# Fitting a minibinder to a periplasmic substrate-binding protein

The surface this binder covers is an exposed strand and the largely nonpolar helices around it, on a substrate-binding periplasmic protein from Rhizobiaceae. The binder is a 66-residue design built from strands.

Target sequence: MMAALGIDYRMEILPWARALSLAESQPSTCIFTTGYDEDRAPRFKWVMPLLLDRMVMLKKAGSAVKPLNVEDAKRFTVGTQREDLSSTYLKNNNFTRVDLAVDMESTLKKLLSGRIDLMMTSEKTFETMRADGKAVEAALTLEGKAYGFACNLAVPDATIAAMQGALDRLIKDGVQDRIFAKYGLRKNR

Starting binder: EIVRRRYDFDGLVVAALPTPDGDLVVIPADEPPAVIRLPGYRADAALLRLFPDGRSTIDVEWRRAR

A model of the two together, with the target as the first chain:
């Protein structure tokens, strides 16, 4: 995704790939923040969710745009901001009619003016826009993604359970939400 | 452009969350949250290592911000 030739690789090894390899091969090691998926699920022991969010495709309220599914959405022009997870998703899923703007406010302006048919963003961002009175509707909601610690299989189950129990208490007591607010993180759903 | 730093914690770490500004918010099990920063850099990858005596370390790979 994206990085100009040589920028990310001048410093030798991609940190994520190395970190993931180390967590998979070294006992007593976890990596964060790792997206949960079917390929990774059996390779690690998990403590989650540290983050939970879904992606959505928005349309202008009242628009006749009605994609039936992700494949059908390719018929439309889909906008998002540069360097966002949405732009990576669109590229990796072979969208060819993509409009990239400098920020999410610019993307929203294009949507509301009809310059683009759909806008891809996080569900949390959509909820904020609705609360602010923006004239947007969800046209598609994509599968949610949980992120967490991915721990080496040799980490004892008792340790995993202790970590998970502590995380569950933070979530239940509202502490996670308060930390998210204090440090500028978007709340989990 | 990559700087590696190790940070020690007396107990389990139960959350580590990157911020939009590139900092790392770390939540130990029994202590208040800590913010780890390296000015001019963003947290790119981090490994949690767990020790039998109950300690943890976090190795952070910081990538220069653009």
């Amino acid at each position: 995704m994206m990085a100009a030739l040589g920028i990310d690789y001048r410093m030798e090894i991609l940190p994520w790939a190395r970190a993931l390899s180390l967590a998979e091969s070294q006992p007593s090691t976890c990596i964060f923040t790792t997206g949960y998926d079917e390929d990774r699920a059996p390779r690690f022991k998990w403590v989650m969710p540290l983050l939970l969010d879904r992606m959505v495709m928005l349309k202008k309220a009242g628009s006749a745009v009605k994609p039936l599914n992700v494949e059908d959405a390719k018929r439309f022009t889909v906008g998002t901001q540069r360097e966002d997870l949405s732009s990576t998703y669109l590229k990796n899923n072979n969208f060819t009619r993509v409009d990239l703007a400098v920020d999410m406010e610019s993307t929203l302006k294009k949507l509301l003016s009809g310059r683009i048919d759909l806008m891809m963003t996080s569900e949390k961002t959509f909820e904020t826009m609705r609360a602010d009175g923006k004239a947007v509707e969800a046209a598609l909601t994509l599968e949610g993604k949980a992120y967490g610690f991915a721990c080496n299989l040799a980490v004892p189950d008792a340790t995993i359970a202790a970590m998970q129990g502590a995380l569950d208490r933070l979530i239940k007591d509202g502490v996670q939400d308060r930390i998210f607010a204090k440090y500028g993180l978007r709340k989990n759903r | 452009e990559i700087v590696r730093r190790r940070y020690d914690f007396d107990g389990l770490v139960v959350a580590a969350l990157p911020t939009p500004d590139g900092d790392l918010v770390v939540i130990p099990a029994d202590e208040p949250p800590a913010v780890i920063r390296l000015p001019g850099y963003r947290a790119d990858a981090a490994l949690l290592r767990l020790f039998p005596d109950g300690r943890s370390t976090i190795d952070v790979e910081w990538r220069r911000a653009r």

Every structure and binding effect described here comes from computation, not experiment.

## 1. L17F and L48T

Binder L17 rests on target L50, L51, F180 and L185, while binder L48 pairs backbones with C30 and touches F149. Is this mutant predicted to outperform the starting design?

Result: No, it underperforms, and no reliable bound structure emerges. Threonine may offer too little nonpolar surface, but either swap could be responsible.

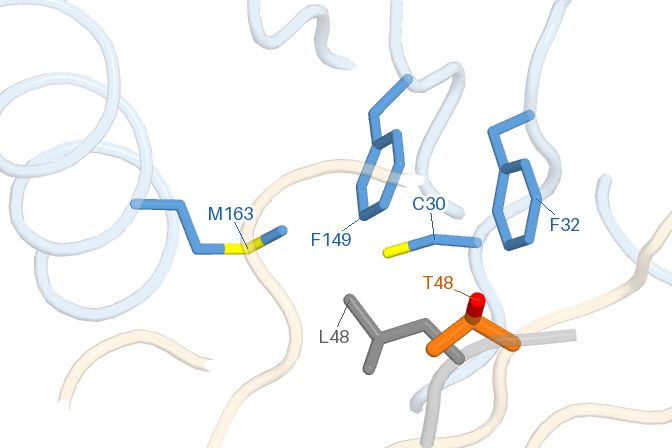
L48T near target C30, F32 and F149, with the old side chain gray, the new one orange and target residues blue. Each close-up shows one of several predicted models, with close polar atoms joined by dashes; the text follows the consensus of the predictions, so the two can differ.

## 2. L12M

Binder L12 sits in a loop against target M163. Does methionine change the predicted hold?

Result: Yes, it loses hold. The binder's placement becomes uncertain, so contacts cannot explain why.

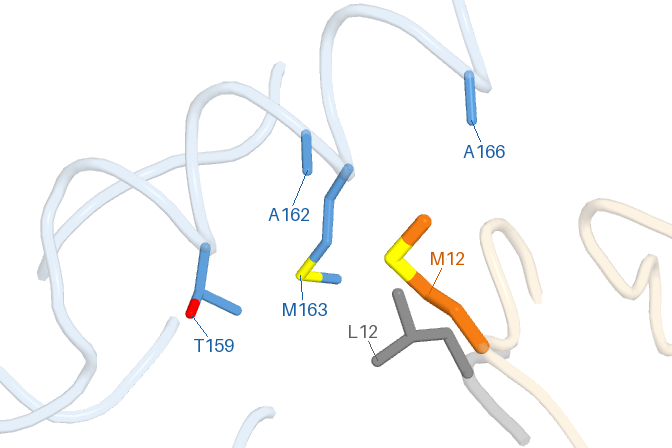
L12M near target A162, M163 and A166.

## 3. A46Y and R63W

Binder A46 touches target F32 and hydrogen-bonds to its backbone; binder R63 only grazes D8. Is this mutant expected to bind worse?

Result: No, better, and both swaps are kept. Y46 retains the backbone bond and plausibly covers more of F32, while W63 finds no consistent partner. This mutant cannot separate their contributions.

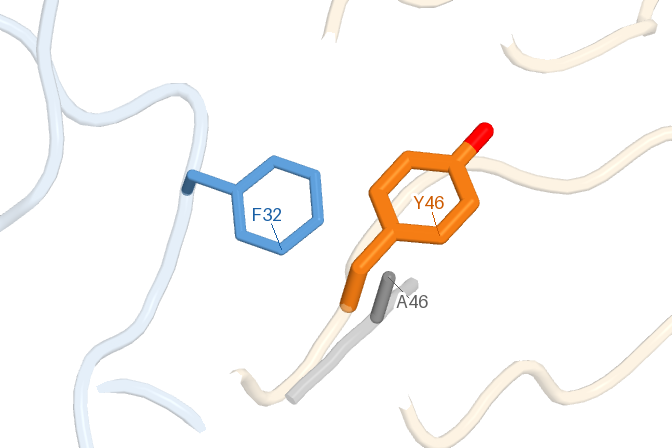
A46Y beside target F32, with the old binder overlaid on the new pose.

## 4. L47I

Binder L47, in the strand that pairs with the target, lies on target T29 and I31. Does isoleucine beat the best design so far in the model?

Result: Yes, and it is carried forward. I47 touches target A19 instead, and binder T19 reaches Y183, though several other contacts lapse. Isoleucine's preference for strands may help.

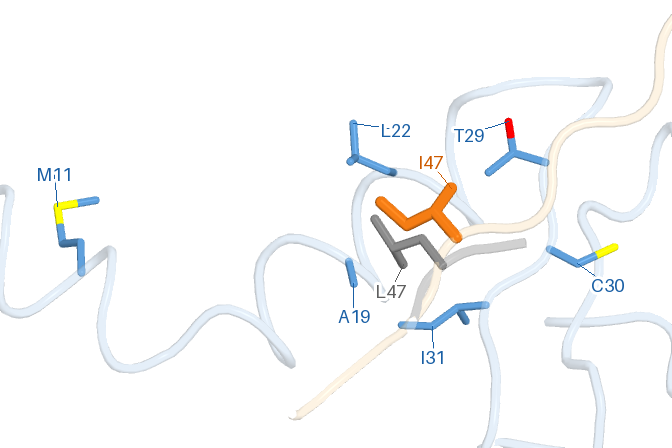
L47I among target A19, T29 and I31.

## 5. L24Q

Binder L24 leans on target F32 from the third strand. With glutamine there, is the modelled grip any different?

Result: Not really, so leucine stays. Q24 only brushes F32 and T33, suggesting that this packing is dispensable.

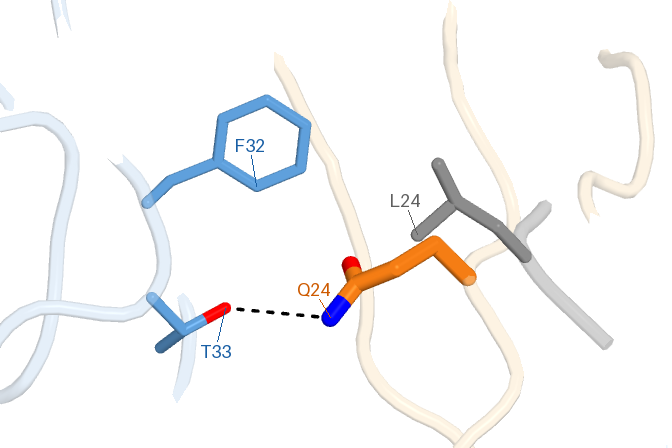
L24Q beside target F32 and T33.

## 6. Y46E and I58F

Binder Y46 and I58 both lie against target F32, with Y46 also bonded to its backbone. Is predicted binding going to suffer?

Result: Yes, greatly, with no dependable bound structure. A charge beside this nonpolar ring could be costly, though the bulkier F58 may contribute too.

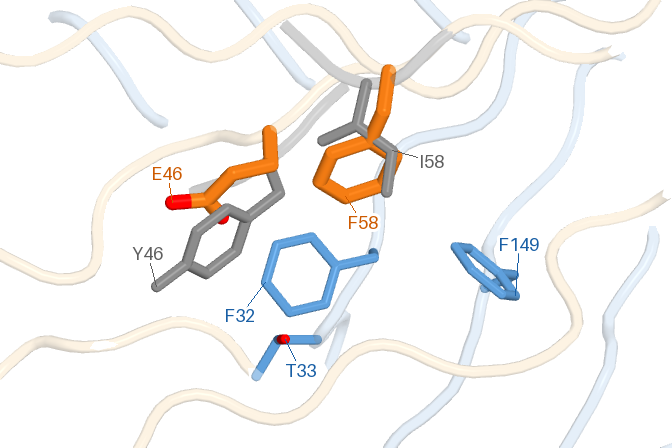
Y46E and I58F around target F32, T33 and F149.

## 7. Y46H

Binder Y46 supplies both packing and a backbone bond to target F32. Is histidine predicted to do better?

Result: No, far worse. H46 keeps both interactions, so its contacts do not explain the drop. Its smaller, more polar ring may suit F32 less well.

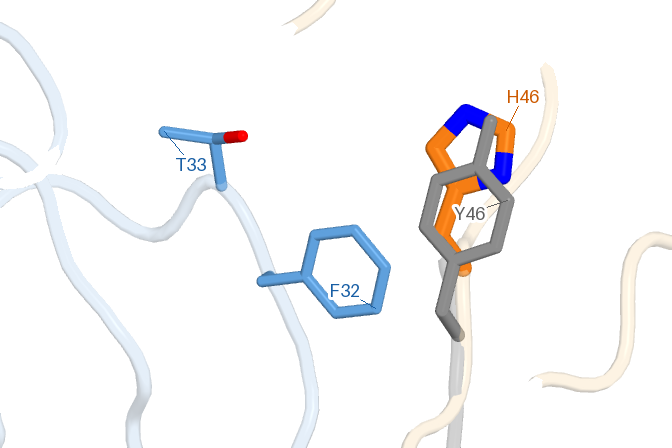
Y46H beside target F32 and T33.

## 8. D44L

Binder D44, in the pairing strand, only skims target P15 and W16. Does leucine alter the computed hold?

Result: Yes, it loses much of its hold. L44 reaches M11 and P15, but binder A45 leaves W16 and the backbone bond between binder Y46 and F32 disappears. The new packing seems to cost strand pairing.

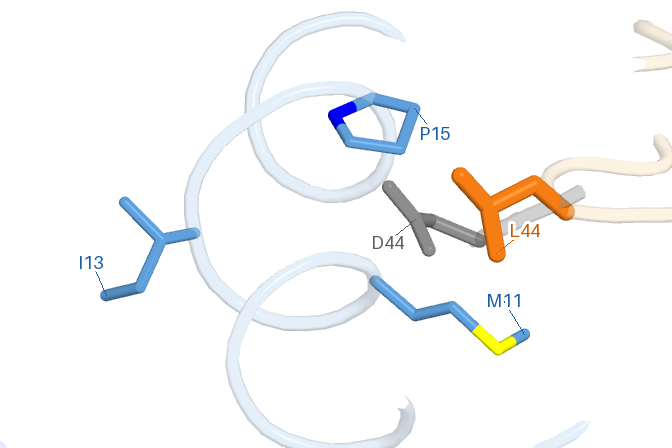
D44L near target M11, I13 and P15.

## 9. V25I

Binder V25, in the third strand, meets target I179 and Y183. Is isoleucine expected to bind worse?

Result: No, about equally, and valine remains. I25 touches the same helix residues, so the extra carbon apparently adds little.

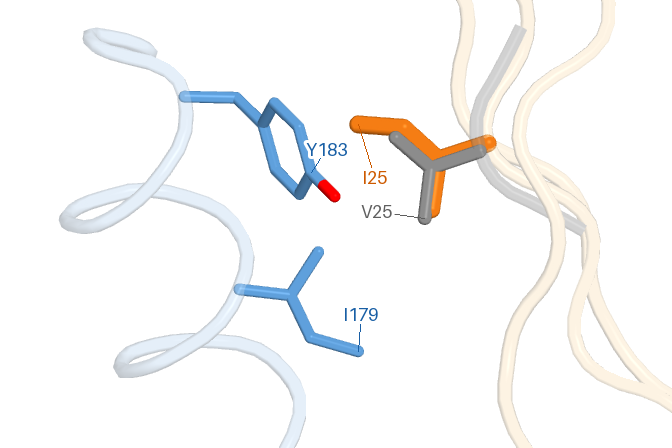
V25I against target I179 and Y183.

## 10. Y46S

The ring of binder Y46 rests against target F32. Does serine outperform it in the prediction?

Result: No, it underperforms. S46 preserves the backbone bond but loses the packing, which suggests that the side chain matters too.

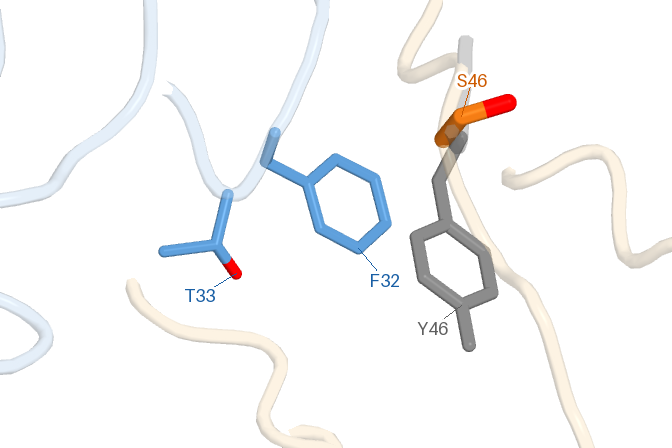
Y46S beside target F32 and T33.

## 11. Y46F and I47R

In the pairing strand, binder Y46 contacts target F32 and binder I47 contacts A19. Do these swaps change the modelled grip?

Result: Yes, it weakens sharply and the binder shifts. F46 keeps tyrosine's contacts, while R47 lies on T29 and I31. Charge in this nonpolar spot is a plausible cause, but the missing hydroxyl is not tested alone.

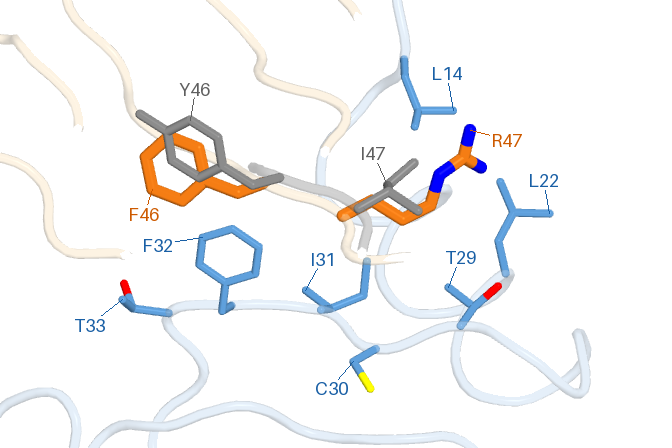
Y46F and I47R near target T29, I31 and F32.

## 12. V14W and D44I

Binder V14, in the second strand, touches target A166; binder D44 is just within reach of P15 and W16. Is this mutant predicted to bind worse?

Result: Yes, far worse, and it has no trustworthy placement. Tryptophan may crowd the helix, or isoleucine may disturb pairing as leucine seems to.

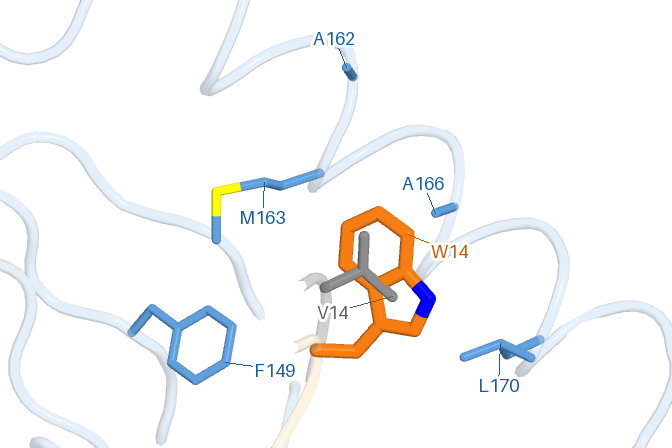
V14W near target M163, A166 and L170.

## 13. Y46R and I58L

Binder Y46 and I58 share target F32 as a partner. Is this mutant expected to surpass the best design so far?

Result: No, it falls far short. L58 still meets F32, but R46 loses the backbone bond and only grazes the target strand. That points toward arginine without clearing the other swap.

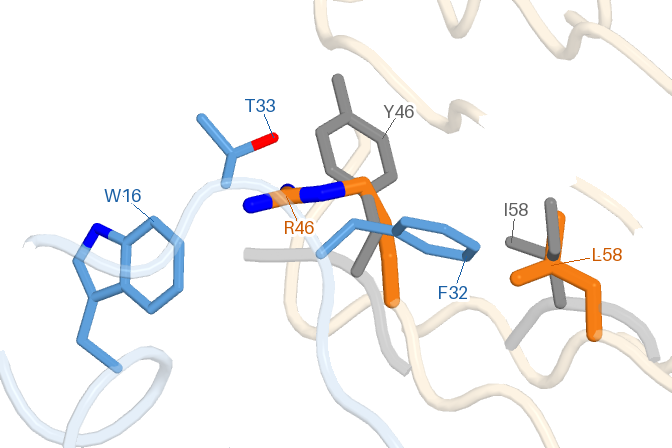
Y46R and I58L near target W16, F32 and T33.

## 14. I47T

Binder I47 sits against target A19. Does threonine, also branched but polar, make a difference to the predicted hold?

Result: Yes, the hold is much weaker. T47 touches A19 and T29, yet binder Y46 loses its backbone bond to F32. A strand-favoring shape seems insufficient without a nonpolar side chain.

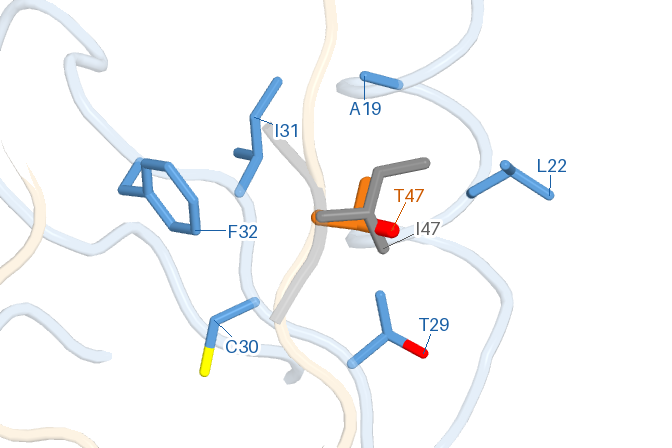
I47T among target A19, T29 and I31.

## 15. Y46E

Binder Y46 lies on target F32 and pairs with its backbone. Will glutamate alone worsen computed binding?

Result: Yes, by a wide margin, leaving no credible bound structure. This swap is enough to account for mutant 6, probably because a carboxylate suits the nonpolar ring poorly.

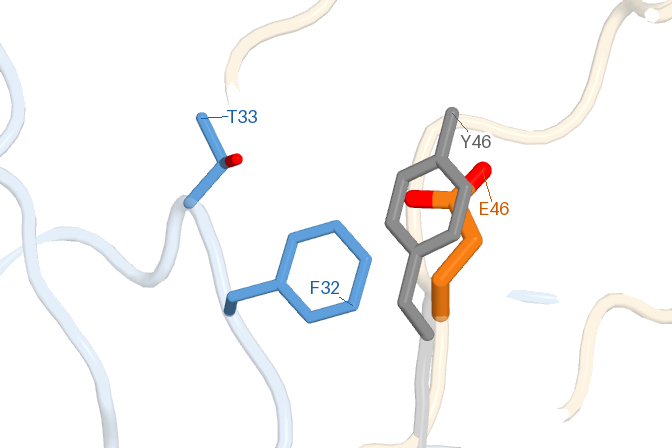
Y46E beside target F32 and T33.

## 16. L50M

Binder L50, further along the pairing strand, hydrogen-bonds to target S28 and touches V155. Is methionine predicted to outperform it?

Result: No, it does worse. M50 adds packing on S28 and C30, but hydrogen bonding to S28 is reduced and binder T19 leaves Y183. Those losses may outweigh the gain.

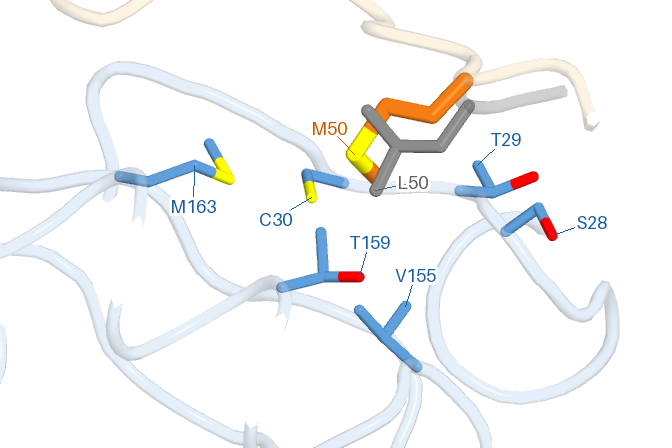
M50 from the L50M swap, near target S28, C30 and V155.

## 17. L17Y

Binder L17, in the second strand, nestles against target L50, I179 and F180. Does tyrosine change the modelled hold?

Result: Yes, it holds on better and is kept. Y17 retains those partners, adds L185 and hydrogen-bonds to Q176. Its ring likely fills the nonpolar pocket while its hydroxyl meets the polar rim. Phenylalanine, tried only alongside L48T, cannot show how much the hydroxyl contributes.

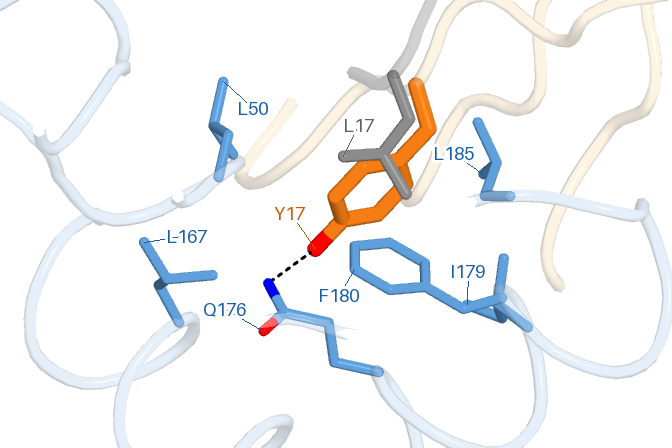
L17Y among target L50, Q176, I179, F180 and L185.

## 18. A15V

Binder A15, also in the second strand, makes only slight contact with target L50, F149, L167 and L170. Is valine expected to bind worse?

Result: Yes, worse. V15 presses on L167 and L170, but binder I27 loses L170 and I179. The added bulk may push the neighboring strand off the helices.

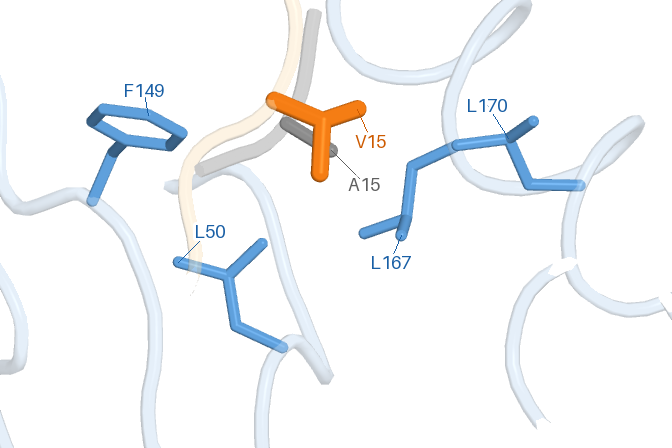
A15V near target F149, L167 and L170.

## The best design overall

The best design is mutant 17, which carries L17Y, A46Y, L47I and R63W and is predicted to bind far better than the start.

Final binder: EIVRRRYDFDGLVVAAYPTPDGDLVVIPADEPPAVIRLPGYRADAYILRLFPDGRSTIDVEWWRAR

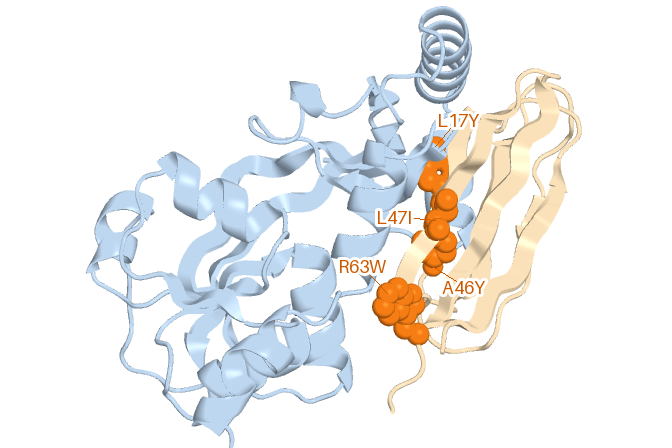
The final complex, with the target pale blue, the binder pale orange and the changed side chains as orange spheres.

## What does this target want from a binder?

The predictions favor a strand whose backbone pairs with target F32, C30 and S28 through binder positions 46, 48 and 50. Tyrosine does best at 46, and leucine beats methionine at 50. Isoleucine is preferred at 47, although it makes no steady target contact in the final model.

On the helices, they favor tyrosine at binder position 17, combining nonpolar packing with a hydrogen bond to target Q176, alongside valine or isoleucine at 25. In the final model, binder W63 also lies on target I13, P15 and R18, and binder E61 forms a salt bridge with R18, though neither is tested alone.

The predictions disfavor charged or small polar side chains at binder positions 46 and 47, nonpolar replacements for D44, and extra bulk at A15. Added contacts do not appear to pay when they disturb the strand pairing or neighboring packing.